# Nanobody design against the FeeM catalytic core

The target is the N-acyl amino acid synthase FeeM catalytic core domain-containing protein from Siphonobacter aquaeclarae.

Target sequence: MVMEFRVSIASERQRVEAAALVDECYWSAYGIRPSELFRGELPPFRHEVLVATRPDGGVLGTATLSWPSAEGLFPGEYLFHGDFHKPGLPFDWPHMVEYGKLAIHPEAPREVFKELQRGFVRFGRTCGITGFVAVVRTELGERLRQCFAYQTIATELYDTGPIEERMLRKLSTYIDKGNLQFIASSLDAVAEGLSVND

Starting nanobody, numbered sequentially like the target: QVQLVESGGGLVQAGGSLRLSCAASGIVSSIGSMAWYRQDPGKQRALVARIASNGYLKYDDSVKGRFTISRDNAKNTVHLQMNSLKPEDTAVYYCNAENYRSLDEYWGQGTQVTVSS

Co-folded model of the target and the binder:
Amino acid sequence: MVMEFRVSIASERQRVEAAALVDECYWSAYGIRPSELFRGELPPFRHEVLVATRPDGGVLGTATLSWPSAEGLFPGEYLFHGDFHKPGLPFDWPHMVEYGKLAIHPEAPREVFKELQRGFVRFGRTCGITGFVAVVRTELGERLRQCFAYQTIATELYDTGPIEERMLRKLSTYIDKGNLQFIASSLDAVAEGLSVND
Amino acid sequence: QVQLVESGGGLVQAGGSLRLSCAASGIVSSIGSMAWYRQDPGKQRALVARIASNGYLKYDDSVKGRFTISRDNAKNTVHLQMNSLKPEDTAVYYCNAENYRSLDEYWGQGTQVTVSS
Repeated sequence: MVMEFRVSIASERQRVEAAALVDECYWSAYGIRPSELFRGELPPFRHEVLVATRPDGGVLGTATLSWPSAEGLFPGEYLFHGDFHKPGLPFDWPHMVEYGKLAIHPEAPREVFKELQRGFVRFGRTCGITGFVAVVRTELGERLRQCFAYQTIATELYDTGPIEERMLRKLSTYIDKGNLQFIASSLDAVAEGLSVND
Repeated sequence: QVQLVESGGGLVQAGGSLRLSCAASGIVSSIGSMAWYRQDPGKQRALVARIASNGYLKYDDSVKGRFTISRDNAKNTVHLQMNSLKPEDTAVYYCNAENYRSLDEYWGQGTQVTVSS
């Protein structure tokens, strides 16, 4: 029997289950729990949560889409040193989000990753999102180039400052397991990689 | 639970204009984007224009400068103003809407646009 699932924007109940899945996956892989990591150190971000759910409602996978803070910065911009909105880059910055907190249940079908990406493309088209940024590990980034085109826009984490230092300490095990990069891509690049036209 | 009803199609001479309208009814509070697609005989539906919930506009290259999509959010109605029509624009035009939460799509029945040379 093929395990059936669908992708949608999470209800309030599903957000709770999705957050738990994120914490479990990130703890197992990196030794951090994102739900605990950012209490009081970062400003609030408006966000939406994608979920892949079974017919019984169980969450098989999730990703979070975050809009910039009131200061106009994506979550990743609080971590990386650099001038991100450079002239000449082909990104429509005012219509971008940060894609993050990707977590997939260990027993989920292999298709869940791709279907979350299809859901992102559909949601993005509906909401006028044209592209995204993401914080990714360098080794994952190499695998992602097989899925869609992206551009690395920063690799240097902040190395000083009280707020930045506190964030780096909380991320230490995540950072110690490999290099991080800040990437940008378009919604169209993801759709093209999925062979999803329109 | 969303119904889309198109109107405004018909026969027009090349160089002429038509205005398509699409009204959404039912549970419309979660409609995110509305769009127009068209289907040539023997081909798959293709996007003509989309207006996203935040007002972002996407046009197929073949219609840029000639077609204008607009939306009346209070009435849940989308319009397609088609100017400088060409015989190549002859197609069945379909209204499309997407629920931003479930990501379900809704389609109208289609309206025929015929452009004579």

All structures here are computed, and each effect comes from comparing predicted interfaces rather than from measurement.

## CDR2 and CDR3 along the target's helix and strand

The first step makes the binder replacements S53I/E98I, and the predicted effect is positive. In CDR2, Ile53 keeps the backbone-to-backbone hydrogen bond with target Thr126 and trades the serine's additional bond for packing on target Cys127. In CDR3, Ile98 gives up a salt bridge to target Arg122 and a hydrogen bond to Thr126, but packs against that threonine. This helical patch seems to suit nonpolar contact, though either isoleucine could be responsible. Both enter the running best.

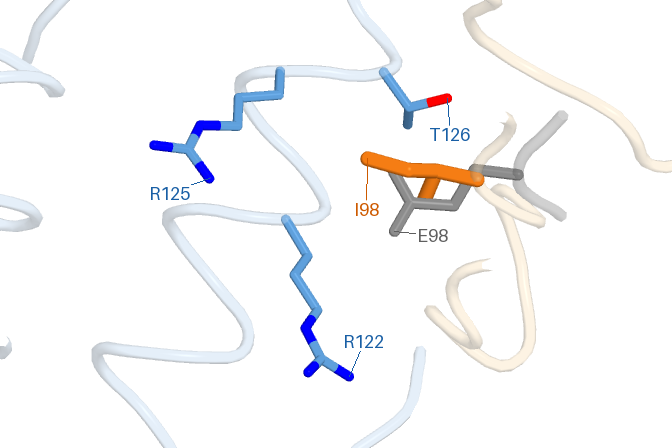
E98I beside target Arg122, Arg125 and Thr126, with the old side chain gray, the new one orange and target residues blue. In every panel, a dashed line is a polar contact in that particular model; the text follows the consensus of the predictions, so the two can differ.

Next comes K58L/R101D, with a strongly negative predicted effect. Leu58 in CDR2 cannot form the lysine's salt bridge to target Asp188. Asp101 in CDR3 retains the backbone bond with target Ile9 but no longer packs on it. A new salt bridge from binder Glu105 to target Arg122 apparently fails to compensate, and the pair is dropped.

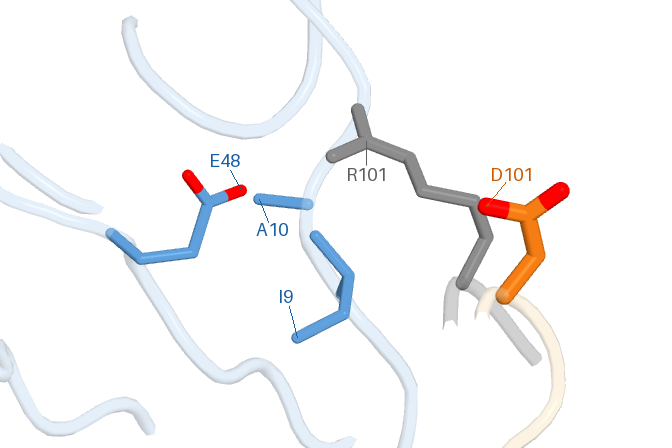
R101D with target Ile9, Ala10 and Glu48.

For R50K/I53M, both in CDR2, the predicted effect is negative. Binder Arg50 packs on target Arg125 despite their like charges, whereas Lys50 hydrogen-bonds to its backbone instead. Met53 makes the same contacts as the isoleucine. Lost packing or methionine's greater flexibility may be the cost, and the running best stays.

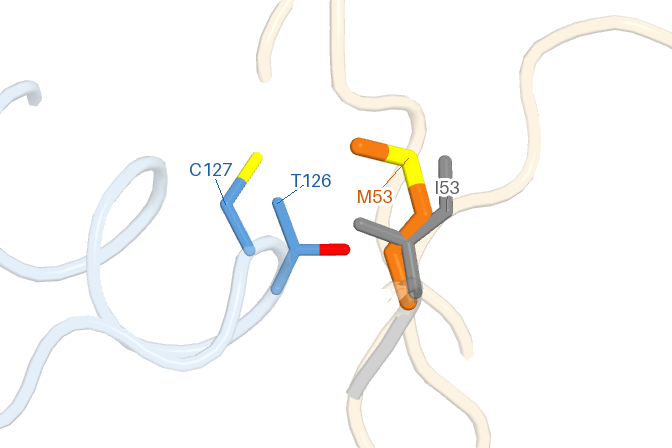
I53M next to target Thr126 and Cys127.

## Binder positions 56 and 102 and their surroundings

The predicted effect of R50Y/Y56H is strongly negative. Tyr50 removes the like-charge pairing and still packs on target Arg125. However, where binder Tyr56 lies across the target loop residues His95, Gly128 and Thr130, the smaller histidine reaches only Gly128. Binder Ile53 also loses target Cys127. Reduced CDR2 coverage may outweigh the relief of repulsion, and neither replacement is kept.

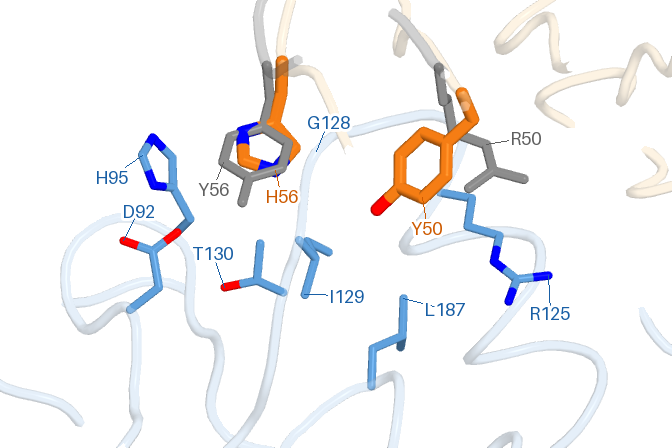
Y56H and R50Y among target His95, Arg125, Gly128 and Thr130.

Y56R/S102G also has a large negative predicted effect and is discarded. The model cannot place this variant reliably, so there are no new contacts to interpret. Arginine removes the CDR2 aromatic ring, while glycine could loosen CDR3 where Ser102 grazes the target strand at Arg6, Val7 and Ser8.

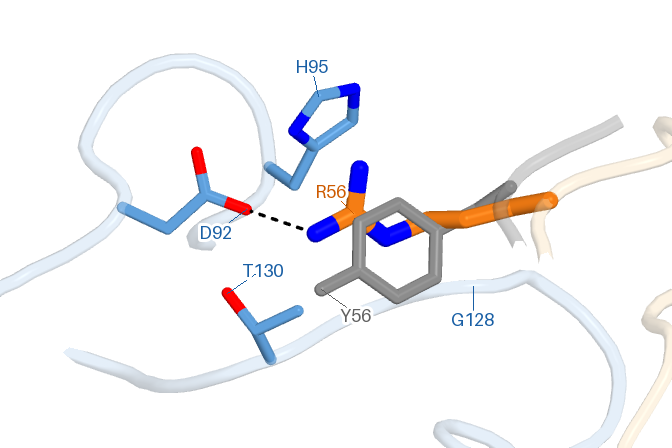
Y56R with target Asp92, His95, Gly128 and Thr130.

With G32Q/S102D, the predicted effect is again strongly negative. Gln32 in CDR1 packs on target Thr126, which the glycine hardly reached. Asp102 gains a salt bridge, a backbone bond and packing with target Arg6. Although binder Ser33 loses its backbone bond to Thr126, these mostly favorable-looking changes do not explain the result. The running best is unchanged.

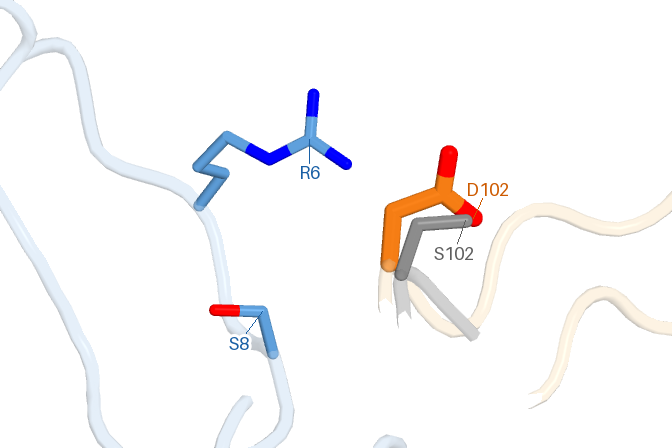
S102D beside target Arg6 and Ser8.

The following step, Y56G/S102T, gives a large negative predicted effect. Without a side chain, Gly56 loses the tyrosine's packing on target His95, Gly128 and Thr130. Thr102 brushes the target strand much as serine does. The missing ring is the more visible explanation, though it is not tested alone, and both replacements are set aside.

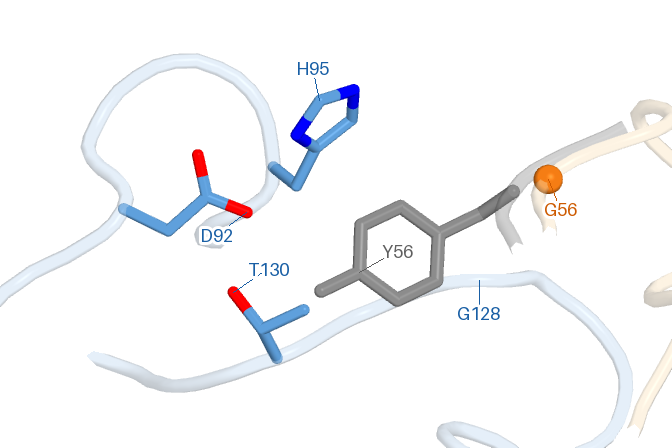
Y56G opposite target Asp92, His95, Gly128 and Thr130.

## Around target Cys127, Arg122 and Ile9

S33T/N54I yields a strongly negative predicted effect, and no dependable binding arrangement emerges. In the running best, Ser33 of CDR1 sits against target Thr126, and Asn54 of CDR2 hydrogen-bonds to the backbone of target Cys127. Isoleucine's side chain cannot make that bond, and threonine's extra methyl may crowd its neighbor. Neither is carried forward.

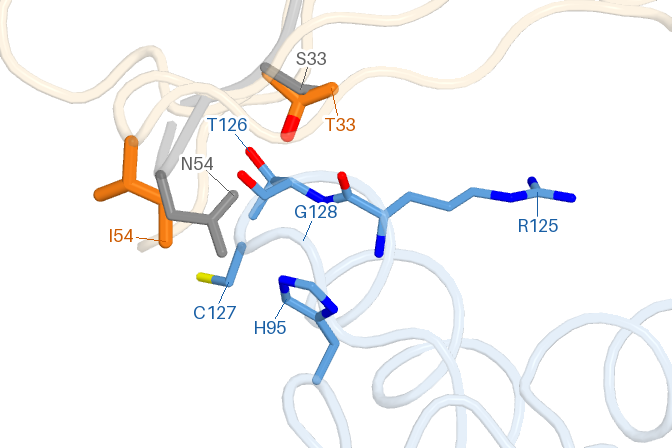
N54I and S33T, laid onto the earlier design's pose, near target Thr126, Cys127 and Gly128.

For N54Q/E105Y, the predicted effect is negative by a wide margin. Gln54 keeps an amide but makes no lasting contact, suggesting that the bond to target Cys127 depends on asparagine's length. In CDR3, Glu105 only skims target Arg122, whereas Tyr105 packs on Arg122 and Asp198 and hydrogen-bonds to Arg125 and Asp198 of the target. Binder Ile53 meanwhile slips off Cys127. The CDR3 gains seem not to cover the CDR2 losses, so the running best stands.

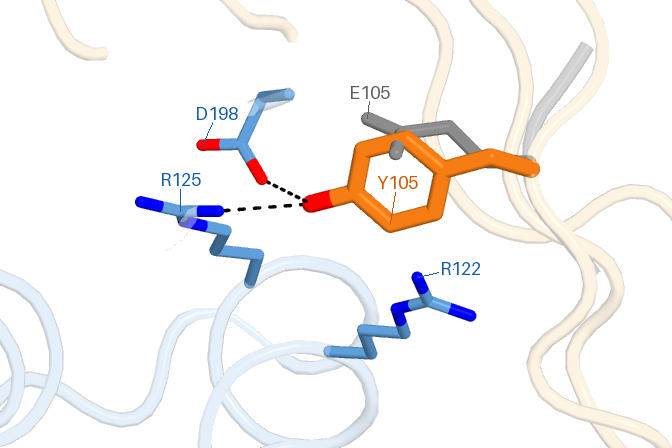
E105Y with target Arg122, Arg125 and Asp198.

N99D/R101Y changes two CDR3 residues, and the predicted effect is positive. Position 99 has no persistent target contact before or after. Tyr101 preserves both the backbone bond and the packing that arginine makes with target Ile9.

The contact changes lie nearby. Binder Tyr100 now hydrogen-bonds to target Glu48 and packs on target Phe123. Binder Ile98 shifts from target Thr126 to Arg122, and binder Ser33 loses its backbone bond to Thr126. The loop may be better seated, or its more negative charge may suit this arginine-rich surface. The two replacements cannot be credited separately, and both join the running best.

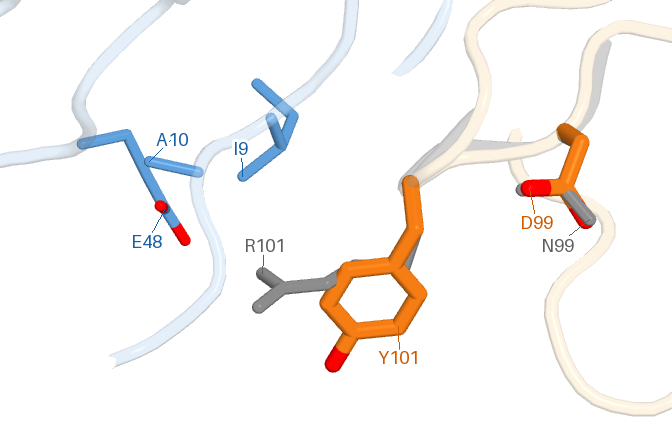
R101Y and N99D with target Ile9, Ala10 and Glu48.

## CDR1 and CDR2 against target Thr126

A large negative predicted effect follows S33D/A52V. Asp33 extends the serine's packing from target Thr126 to Arg125, and Val52 extends the alanine's from target Cys127 to Thr126. Yet binder Ile53 loses its backbone bond with Thr126, binder Tyr100 stops packing there, and binder Ser102 loses the backbone bond it now makes to target Arg6. The added bulk probably displaces neighboring contacts, and the pair is dropped.

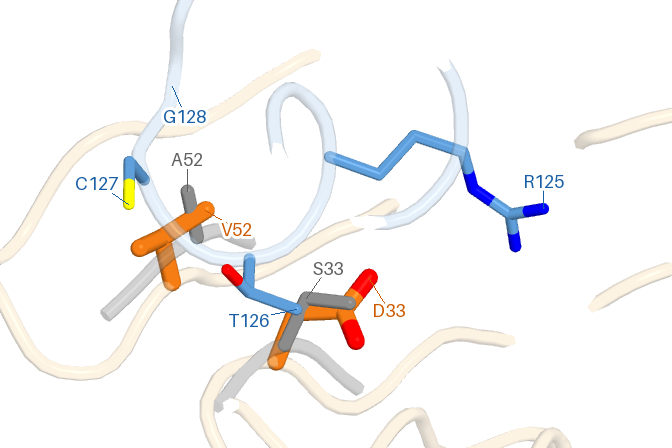
A52V and S33D against target Arg125, Thr126, Cys127 and Gly128.

S33K/N54R is likewise strongly negative in its predicted effect, and the model finds no convincing placement. Long, positive side chains replace the compact residues that contact target Thr126 and Cys127. Crowding or repulsion from target Arg122 and Arg125 is plausible but unconfirmed. The running best remains.

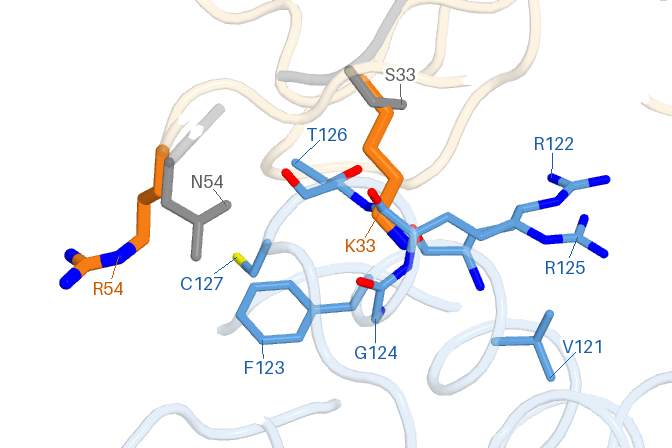
N54R and S33K, laid onto the earlier design's pose, with target Arg122, Arg125, Thr126 and Cys127.

The predicted effect of A52I/Y56N is large and negative, so it is not kept. Ile52, like valine, adds packing on target Thr126, and again binder Ile53 loses its backbone bond there. Binder Ser33 and Asn54 also lose their contacts, while Asn56 holds none of the tyrosine's. Both larger residues at position 52 thus accompany the same broken bond, suggesting little spare room.

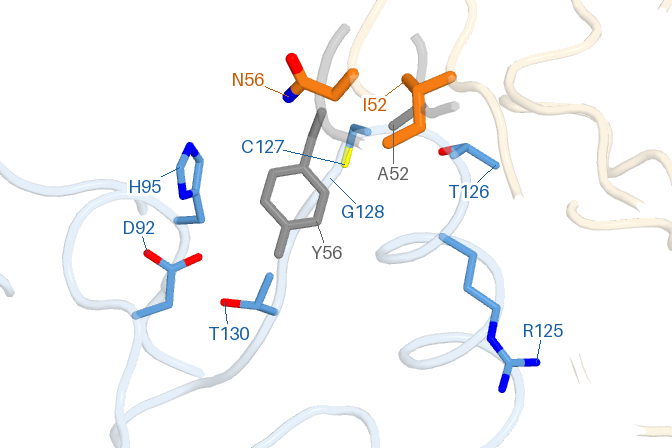
A52I and Y56N with target His95, Thr126, Cys127, Gly128 and Thr130.

## CDR3 beside the target's Arg6 to Ile9 strand

Y101L/S102A produces a strongly negative predicted effect. The backbone bonds to target Ile9 and Arg6 both survive, but Leu101 does not pack on Ile9, and binder Leu103 loses target Val7. Arginine and tyrosine at 101 both pack on Ile9 while aspartate and leucine do not, so reach may matter more than hydrophobicity. Neither replacement is retained.

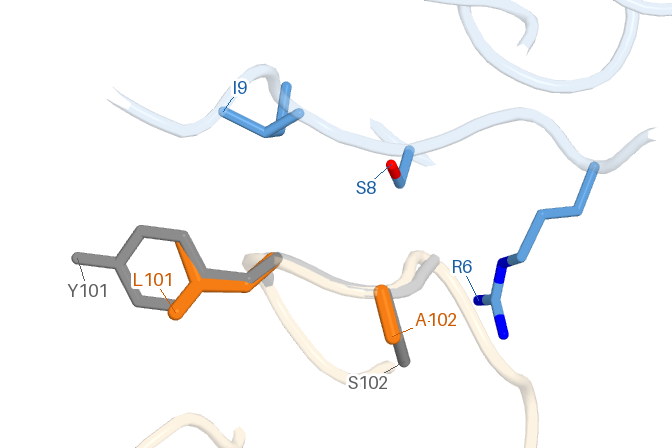
S102A and Y101L along target Arg6, Ser8 and Ile9.

With G32S/S102N, the predicted effect is strongly negative. Ser32, like glycine, scarcely meets target Thr126. Asn102 loses the backbone bond to target Arg6 and only grazes Val7 and Ser8, while binder Tyr100 comes off Thr126. Either replacement might disturb its loop's shape, and the running best is unchanged.

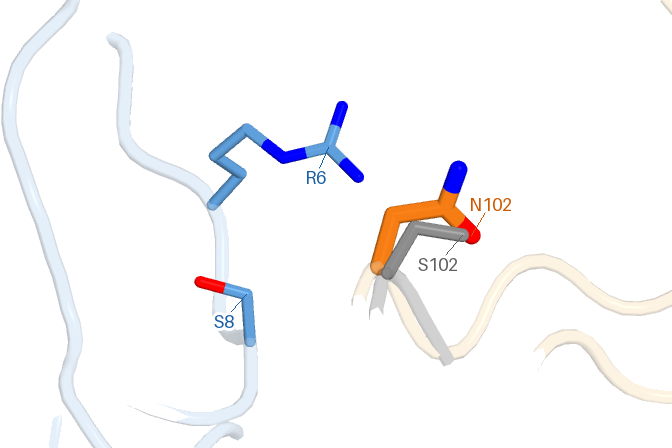
S102N beside target Arg6 and Ser8.

## The interface as a whole

The best design overall carries S53I/E98I/N99D/R101Y. Its predicted effect relative to the start is strongly positive, and its modelled interface is moderately confident.

Final sequence: QVQLVESGGGLVQAGGSLRLSCAASGIVSSIGSMAWYRQDPGKQRALVARIAINGYLKYDDSVKGRFTISRDNAKNTVHLQMNSLKPEDTAVYYCNAIDYYSLDEYWGQGTQVTVSS

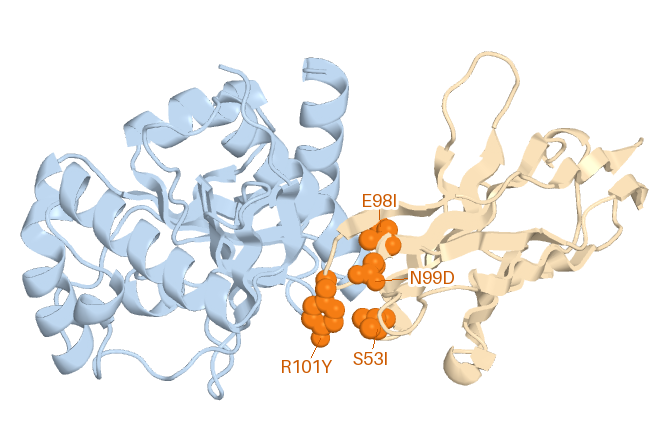
The final complex, with the target pale blue, the binder pale orange and side chains that differ from the start shown as orange spheres.

The predictions favor a binder that covers the target helix from Gly119 to Cys127 with nonpolar and aromatic side chains. Binder Ile53 packs on Cys127, Ile98 on Arg122 and Arg125, and Leu103 on Gly119, Arg122 and Phe123. Binder Tyr100 covers Phe123, Thr126 and Cys127 while hydrogen-bonding to target Glu48.

On one side, the favored design has a large aromatic ring at binder position 56 over the target loops. On the other, it has a far-reaching side chain at 101 against target Ile9, with backbone bonds from 101 and 102 to that strand. Binder Asn54 bonds to the backbone of target Cys127, and binder Lys58, Asp104 and Glu105 form salt bridges with target Asp188, Arg6 and Arg122, respectively.

Since every step pairs two replacements, single-position preferences remain inferences. The predictions favor keeping binder Gly32, Ser33, Ala52 and Ser102 small and as they are, and retaining Arg50 despite its charge. They argue against replacing Asn54 or Tyr56, and against adding bulk that gains local contact at the expense of the backbone bond between binder Ile53 and target Thr126.